Fitting a nanobody to the PRC barrel domain of RimM

A protein surface that mixes nonpolar side chains with charges and exposed backbone poses a double problem: a binder must cover the greasy parts without leaving polar groups buried and unpaired. The site considered here lay on the PRC barrel domain of ribosome maturation factor RimM from Arthrobacter sp., where strands and loops presented leucines, isoleucines, valines and prolines beside arginine and glutamate.

The target sequence was: DEGWYEHELVGLDVRVGDAVVGTISGLRTLPVQDLIVVESPDGKEILIPFVEEIVPEVNVGEKYILVTPPPGL

The starting nanobody (VHH) was: EVQLVESGGGLVQPGGSLTLSCAASGFTVSDYSMAWYRQAPGKKRELVAFIAGEDFPVYMDSVKGRFTISRDNAKNSVYLQMNSLRAEDTAVYYCAAFLVDLDAISWGQGTLVTVSS

Modelled complex:
């Protein structure tokens, strides 16, 4: 399955609905689960599983991903 | 040293309920994203439920409406309430912590849930 390279994802806005809540700062490719590193504007980092139920849309052209909103971002 | 210890698995009939518990040590559960995964025989380990921040859970479609993930910060523990269990829920269930400092998922030993007539 064609995936995404880290350089294509780093810097994309992380949106919850229409609100930008952070940016992608990294991608971790682990044997069981790929994780996206999300950095909030205050510098806090959170790991999010890279699955459709959490990340239903990746739009490199418009430079964002949609995330099911976790409280505390 | 980080440890996650699952408990509460067992044998149940279809339609039954179980509560899984995950006691954490070596870190504070409220500081990190936590999840439950499961692995059925012959299948990959898969995400079941995920919780980050203050009580905002996300569920895989296969368990929505039947399972509830929750966190008890006073006991440094995470729970999975499983209702309306089905045969396809049979698996070893693993508690997971997403430890950004280690670029890793920390896993428990697993607890077996068998749903069978």
């Amino acid at each position: 399955d064609e995936g995404w390279y880290e350089h294509e994802l780093v810097g994309l806005d992380v949106r919850v609905g229409d609100a930008v809540v952070g940016t992608i700062s990294g991608l971790r490719t682990l044997p069981v689960q790929d994780l996206i590193v999300v950095e909030s504007p205050d510098g806090k980092e959170i790991l999010i599983p890279f699955v459709e139920e959490i990340v239903p849309e990746v739009n490199v052209g418009e430079k964002y991903i949609l995330v099911t909103p976790p409280p505390g971002l | 040293e980080v440890q996650l210890v699952e408990s509460g698995g067992g044998l149940v009939q279809p339609g039954g309920s179980l509560t899984l518990s995950c006691a954490a040590s070596g870190f504070t559960v409220s500081d990190y994203s936590m999840a439950w995964y499961r692995q059925a025989p012959g299948k990959k380990r898969e995400l079941v439920a995920f919780i980050a921040g203050e009580d905002f859970p996300v569920y895989m479609d296969s368990v929505k409406g039947r399972f509830t993930i929750s966190r008890d910060n006073a006991k440094n523990s995470v729970y999975l309430q499983m209702n309306s269990l089905r045969a396809e829920d049979t698996a070893v269930y693993y508690c997971a912590a997403f430890l950004v400092d280690l670029d890793a998922i920390s896993w428990g030993q697993g607890t077996l849930v068998t749903v069978s007539s």

All structures and binding outcomes below were predicted by computation, and none was measured in an experiment. Residue numbers run sequentially along each chain and follow no antibody scheme.

At the start, the binder's framework covered target V32, Q33 and P49. Among its variable loops, CDR1 touched the backbone of target L47, CDR2 spanned target I48, I54 and nearby prolines, and CDR3 lay over target R28, L30 and L47. Each candidate was made by mutating the incumbent, the best binder so far, and was compared with it.

The first candidate carried V100→L/D103→N in CDR3. Binder V100 had rested against target L47, and D103 had formed a salt bridge with target R28. The candidate came out level in the prediction, so the starting design stayed. The leucine reached target E45 as well as L47, while the asparagine made a hydrogen bond to target R28. Either the charge pair mattered little or the added packing offset its loss.

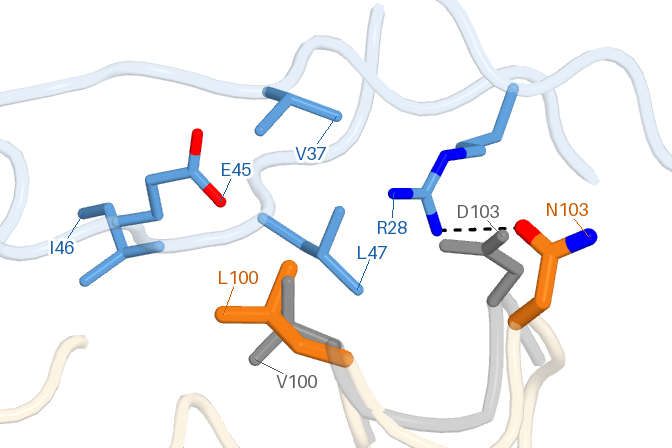
Binder V100→L/D103→N beside target R28, E45 and L47, with old side chains in gray, new ones in orange and target residues in blue. Only one of the repeated predictions is pictured each time, with dashes for its possible hydrogen bonds; the discussion ignores those that don't recur across predictions.

The mutation F56→Y added a hydroxyl to a CDR2 ring that lay against target P69 and P70. The prediction scarcely separated it from the incumbent, and it was not kept. Tyrosine met the same prolines, suggesting that either ring could serve. Elsewhere, binder S33 lost its hydrogen bond to the target L47 backbone, with no evident net cost.

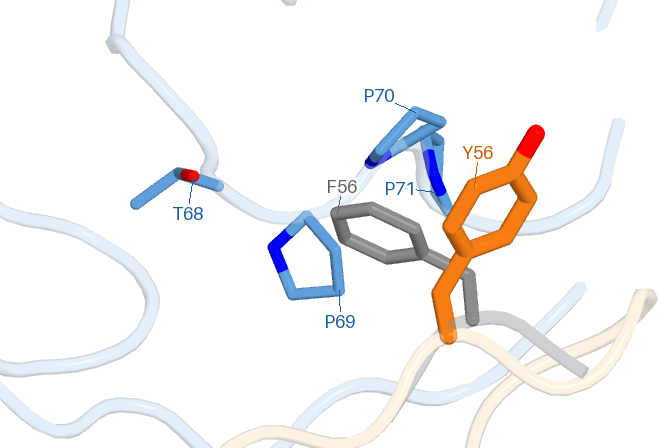
Binder F56→Y beside target P69, P70 and P71.

In E54→L/L99→Y, binder E54 of CDR2 had made no lasting target contact, and L99 of CDR3 had only grazed target L47. This candidate came out behind in the prediction. L54 remained unengaged, but Y99 met target R28, L30 and L47, and the binder shifted. CDR2 gained some contacts, while binder R45, F50 and F98 left target V32, I54 and P49, respectively. The larger ring may have won its place at the expense of the existing fit.

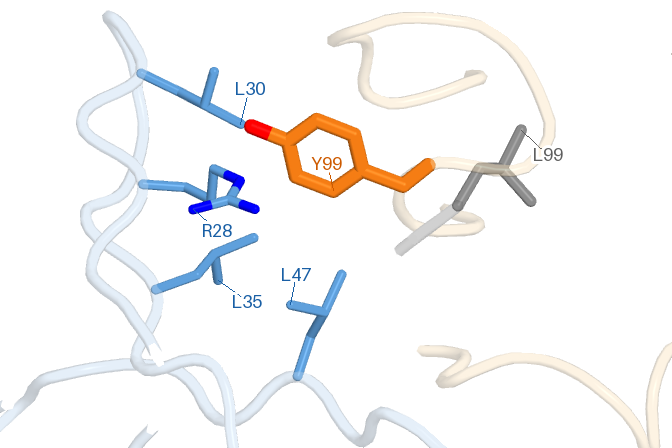
Binder L99→Y among target R28, L30, L35 and L47.

The pair V58→Y/F98→V enlarged a CDR2 residue that touched target I54 and shrank a CDR3 residue that covered target L47 and P49. It fell behind in the prediction. No reliable binding arrangement emerged, so contacts could not explain the result. Lost nonpolar cover and new crowding were both possible.

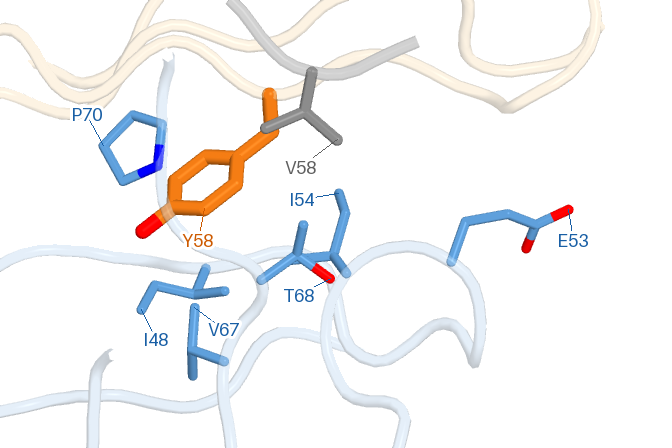
Binder V58→Y near target I54, V67 and T68.

With E54→D, a binder residue that had no steady partner was shortened but kept its charge. The predicted outcome was essentially a tie, and the incumbent stood. Aspartate also found no partner, although binder V58 picked up a contact with target E53. Position 54 appeared to contribute little directly.

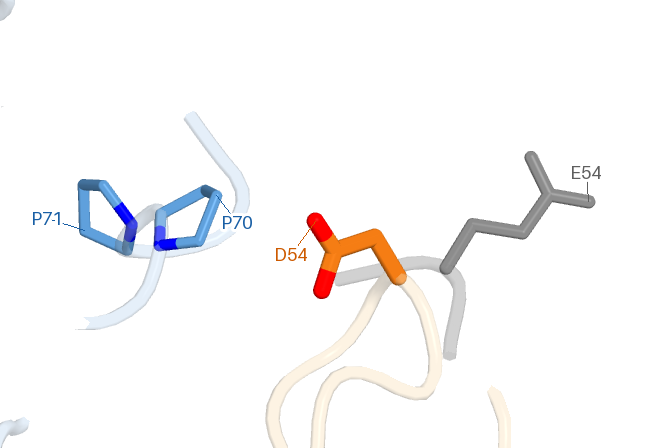
Binder E54→D with target P70 and P71.

The mutation V58→R replaced the small branched side chain on target I54 with a long, positively charged one. It came out ahead in the prediction and became the incumbent. Arginine retained target I54, extended along T68, P69 and P70, and hydrogen-bonded to both the backbone and the side chain of T68. Binder Y59 also gained target P71, while binder F56 left target P69. Arginine probably suited this mixed patch because its hydrocarbon stem could cover nonpolar surface while its tip supplied hydrogen bonds.

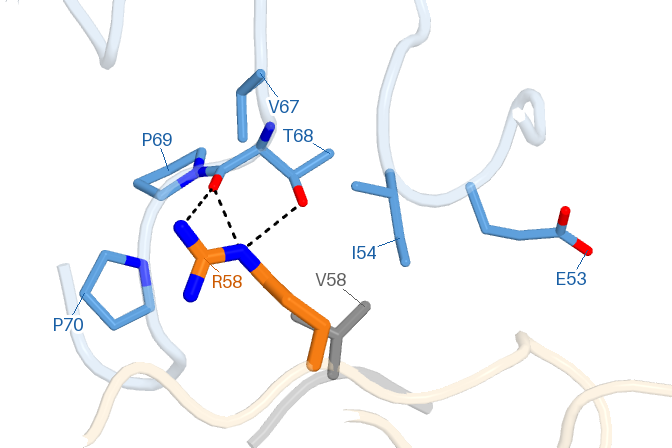
Binder V58→R beside target I54, T68, P69 and P70.

Next came R58→V/A104→L, which exchanged the arginine bonded to target T68 for the original valine and enlarged a CDR3 alanine at the fringe of target L30. The prediction placed it behind. Valine touched only target I54, binder Y59 lost target P71, and L104 engaged target L30 no more than alanine had. Reversal of the preceding gain was the simplest explanation.

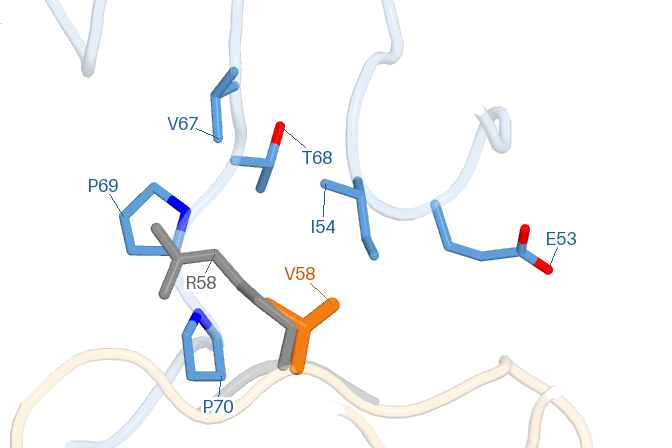
Binder R58→V beside target I54, T68 and P70.

The candidate R58→H/I105→A altered the same arginine together with a CDR3 isoleucine that rested on target L30. It too came out behind in the prediction. Histidine preserved the hydrogen bonds to target T68 but missed P69, alanine hardly reached target L30, and binder F98 lost target P49. Those hydrogen bonds were apparently insufficient when packing thinned, though the cost could not be divided between the mutations.

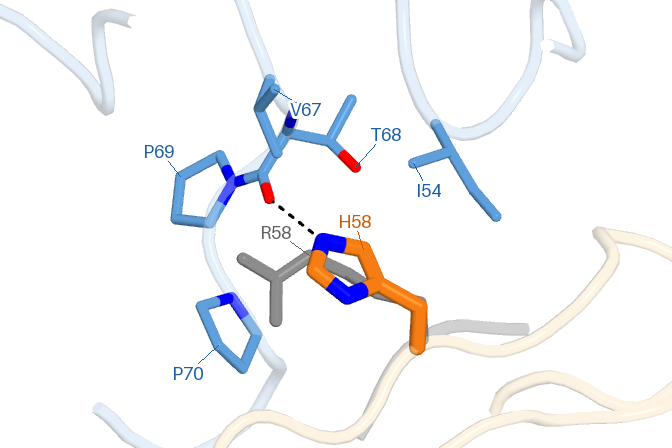
Binder R58→H beside target I54, T68, P69 and P70.

In CDR1, S33→D changed the serine that hydrogen-bonded to the backbone of target L47. This candidate came out far behind in the prediction. It had no dependable placement on the target, so any explanation rested on general chemistry. A serine hydroxyl can donate a hydrogen bond, whereas a carboxylate cannot and is costly to remove from water. Aspartate was probably a poor match for the close approach to this strand.

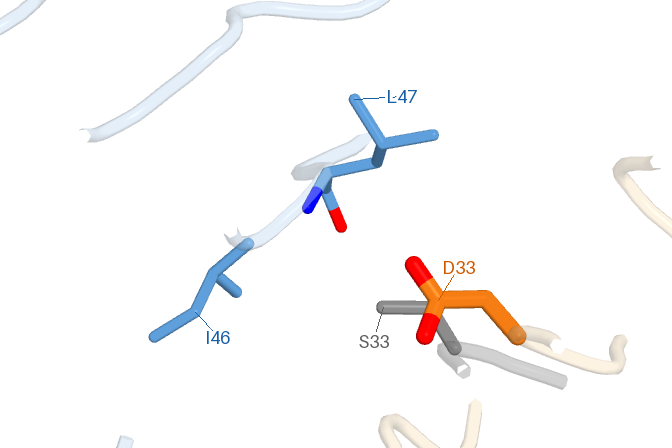
Binder S33→D beside target I46 and L47.

The mutations Y32→D/A52→V involved a CDR1 tyrosine without a stable target contact and a CDR2 alanine that just brushed target I46. Together they came out ahead in the prediction, and both joined R58 in the incumbent. V52 now packed against target I46, while binder D32 remained free. In CDR3, D103 gave up its salt bridge to target R28, which bonded to the backbone of binder L102. Filling the space beside the isoleucine was a plausible source of the gain, but neither mutation was tested alone.

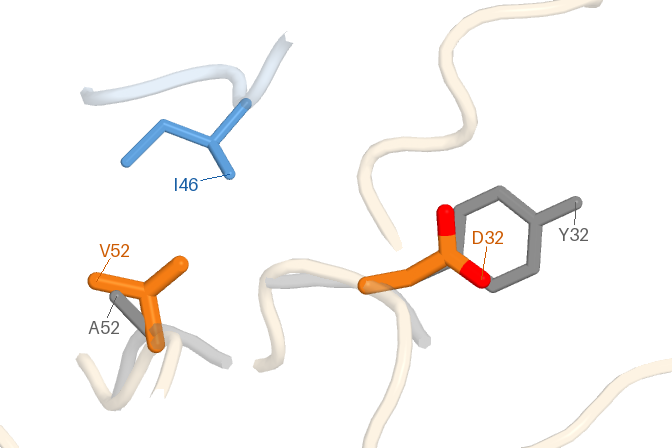
Binder Y32→D/A52→V with target I46.

In S33→K/R58→F, both of the original binder residues had made hydrogen bonds, serine to target L47 and arginine to target T68. The prediction put this candidate far behind. Lysine found no steady partner, and phenylalanine lay on target I54, T68 and P69 without hydrogen bonding. Binder F50 and V52 also lost target I54 and I46, respectively. The combined loss of polar anchors and neighboring packing probably accounted for the large drop.

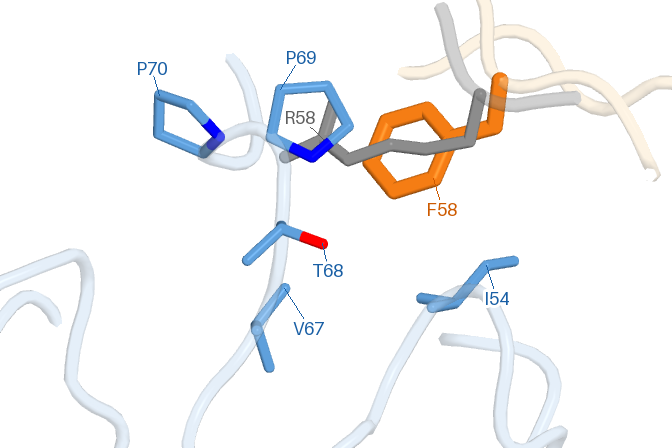
Binder R58→F beside target I54, T68 and P69.

The mutation F98→W enlarged a CDR3 ring that by then covered target L35, L47 and P49. It finished behind the incumbent in the prediction. Tryptophan covered the same residues, and binder I105 gained target Q33 and L35. However, binder S33 lost its bond to the target backbone, and binder F50 and R58 lost target I48 and I54, respectively. The extra bulk seemed to disturb the fit around it.

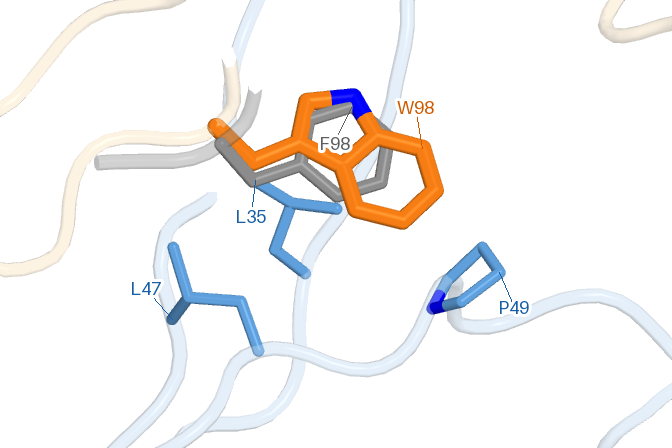
Binder F98→W against target L35, L47 and P49.

With R58→T, a short polar side chain replaced the arginine that stretched from target I54 to T68, P69 and P70. Threonine came out behind in the prediction. It touched target I54 and P69 but made no hydrogen bond to T68, and the backbones of binder V100 and L102 released target R28. As a single mutation, it supported the inference that position 58 needed reach as well as polarity.

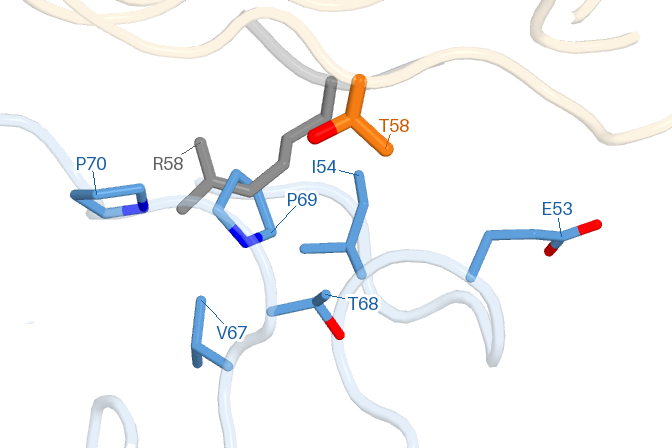
Binder R58→T beside target I54, T68 and P69.

The pair S33→A/L102→F removed the hydroxyl bonded to target L47 and changed a CDR3 residue whose backbone bonded to target R28. In the prediction it ended up behind. Alanine only skimmed target L47, and phenylalanine held no steady contact. Target R28 also lost the backbone of binder V100 and returned to its salt bridge with binder D103. Lost hydrogen bonds at either site could have been responsible.

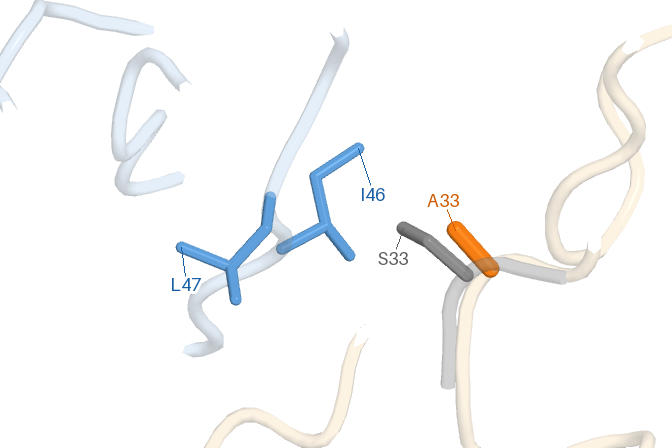
Binder S33→A beside target I46 and L47.

The mutations P57→I/Y59→L flanked binder R58. The proline had lightly touched target P70 and P71, and the tyrosine had rested on P71. The candidate came out ahead in the prediction, and both mutations entered the incumbent. I57 remained marginal and L59 had no lasting contact, while binder F56 gained target V67 and binder R58 stopped packing against target T68 but kept its hydrogen bonds. These contacts did not readily explain the gain, which may have reflected a change in the loop's preferred shape.

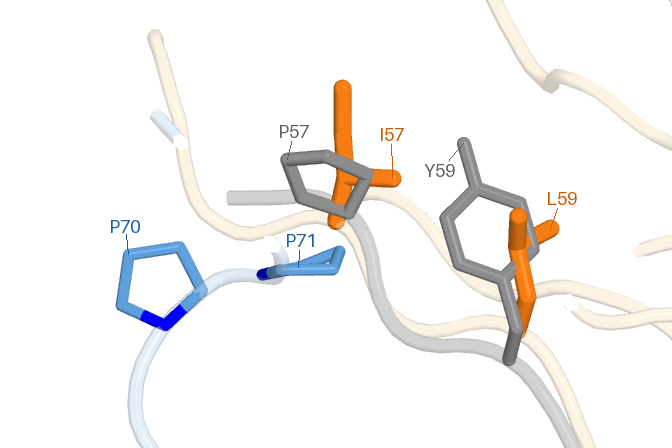
Binder P57→I/Y59→L beside target P70 and P71.

The candidate I57→V/I105→R trimmed the residue bordering target P70 and P71 and put a charge in place of the isoleucine on target L30. It came out far behind in the prediction. Both new side chains kept their predecessors' contacts, but target R28 traded the backbones of binder L99 and L102 for a salt bridge with binder D103. A positive charge on a nonpolar patch near target R28 may have unsettled CDR3, although the valine's share was not isolated.

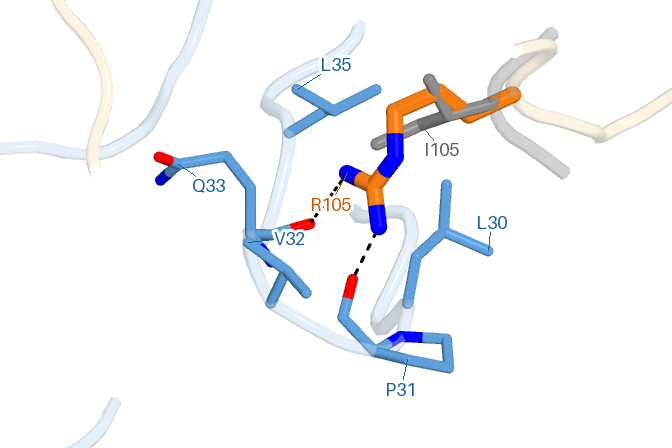
Binder I105→R near target L30, Q33 and L35.

The best design overall therefore carried Y32→D/A52→V/P57→I/V58→R/Y59→L. It came out far ahead of the starting nanobody in the prediction, and its interface was modelled with moderate confidence.

Its sequence was: EVQLVESGGGLVQPGGSLTLSCAASGFTVSDDSMAWYRQAPGKKRELVAFIVGEDFIRLMDSVKGRFTISRDNAKNSVYLQMNSLRAEDTAVYYCAAFLVDLDAISWGQGTLVTVSS

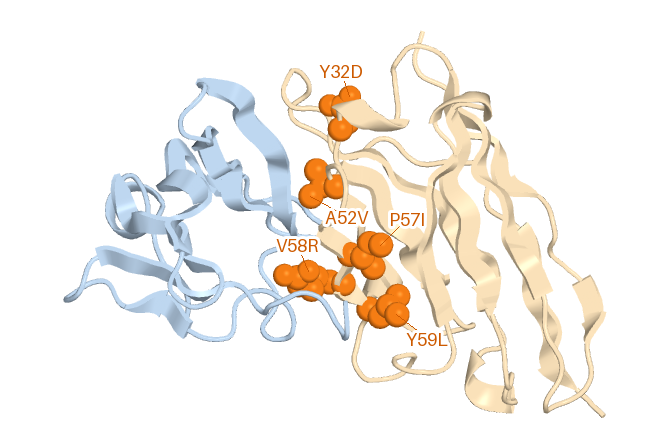
The final complex, with the target in pale blue, the binder in pale orange and the side chains that differ from the start as orange spheres.

For this target, the predictions favored closely fitted nonpolar cover, joined to hydrogen bonds at exposed polar groups. The clearest preference was for arginine at binder position 58, long enough to cross target I54 and the prolines while bonding to T68. They also favored a small serine at binder 33 against the target L47 backbone, phenylalanine at binder 98 over target L35, L47 and P49, and, on the evidence of paired mutations only, valine at binder 52 on target I46 and isoleucine at binder 105 on target L30. Binder D32, I57 and L59 belonged to favored pairs but had no clear contact role. Binder Y37, R45, L47, F50, M60 and W107 supplied further packing and were never varied.

The predictions argued against charge at binder 33 and probably at 105, shorter or purely nonpolar side chains at 58, and extra bulk at 98 and perhaps 99. Nor did they require a salt bridge to target R28: the most favored designs met that arginine with the backbone of CDR3.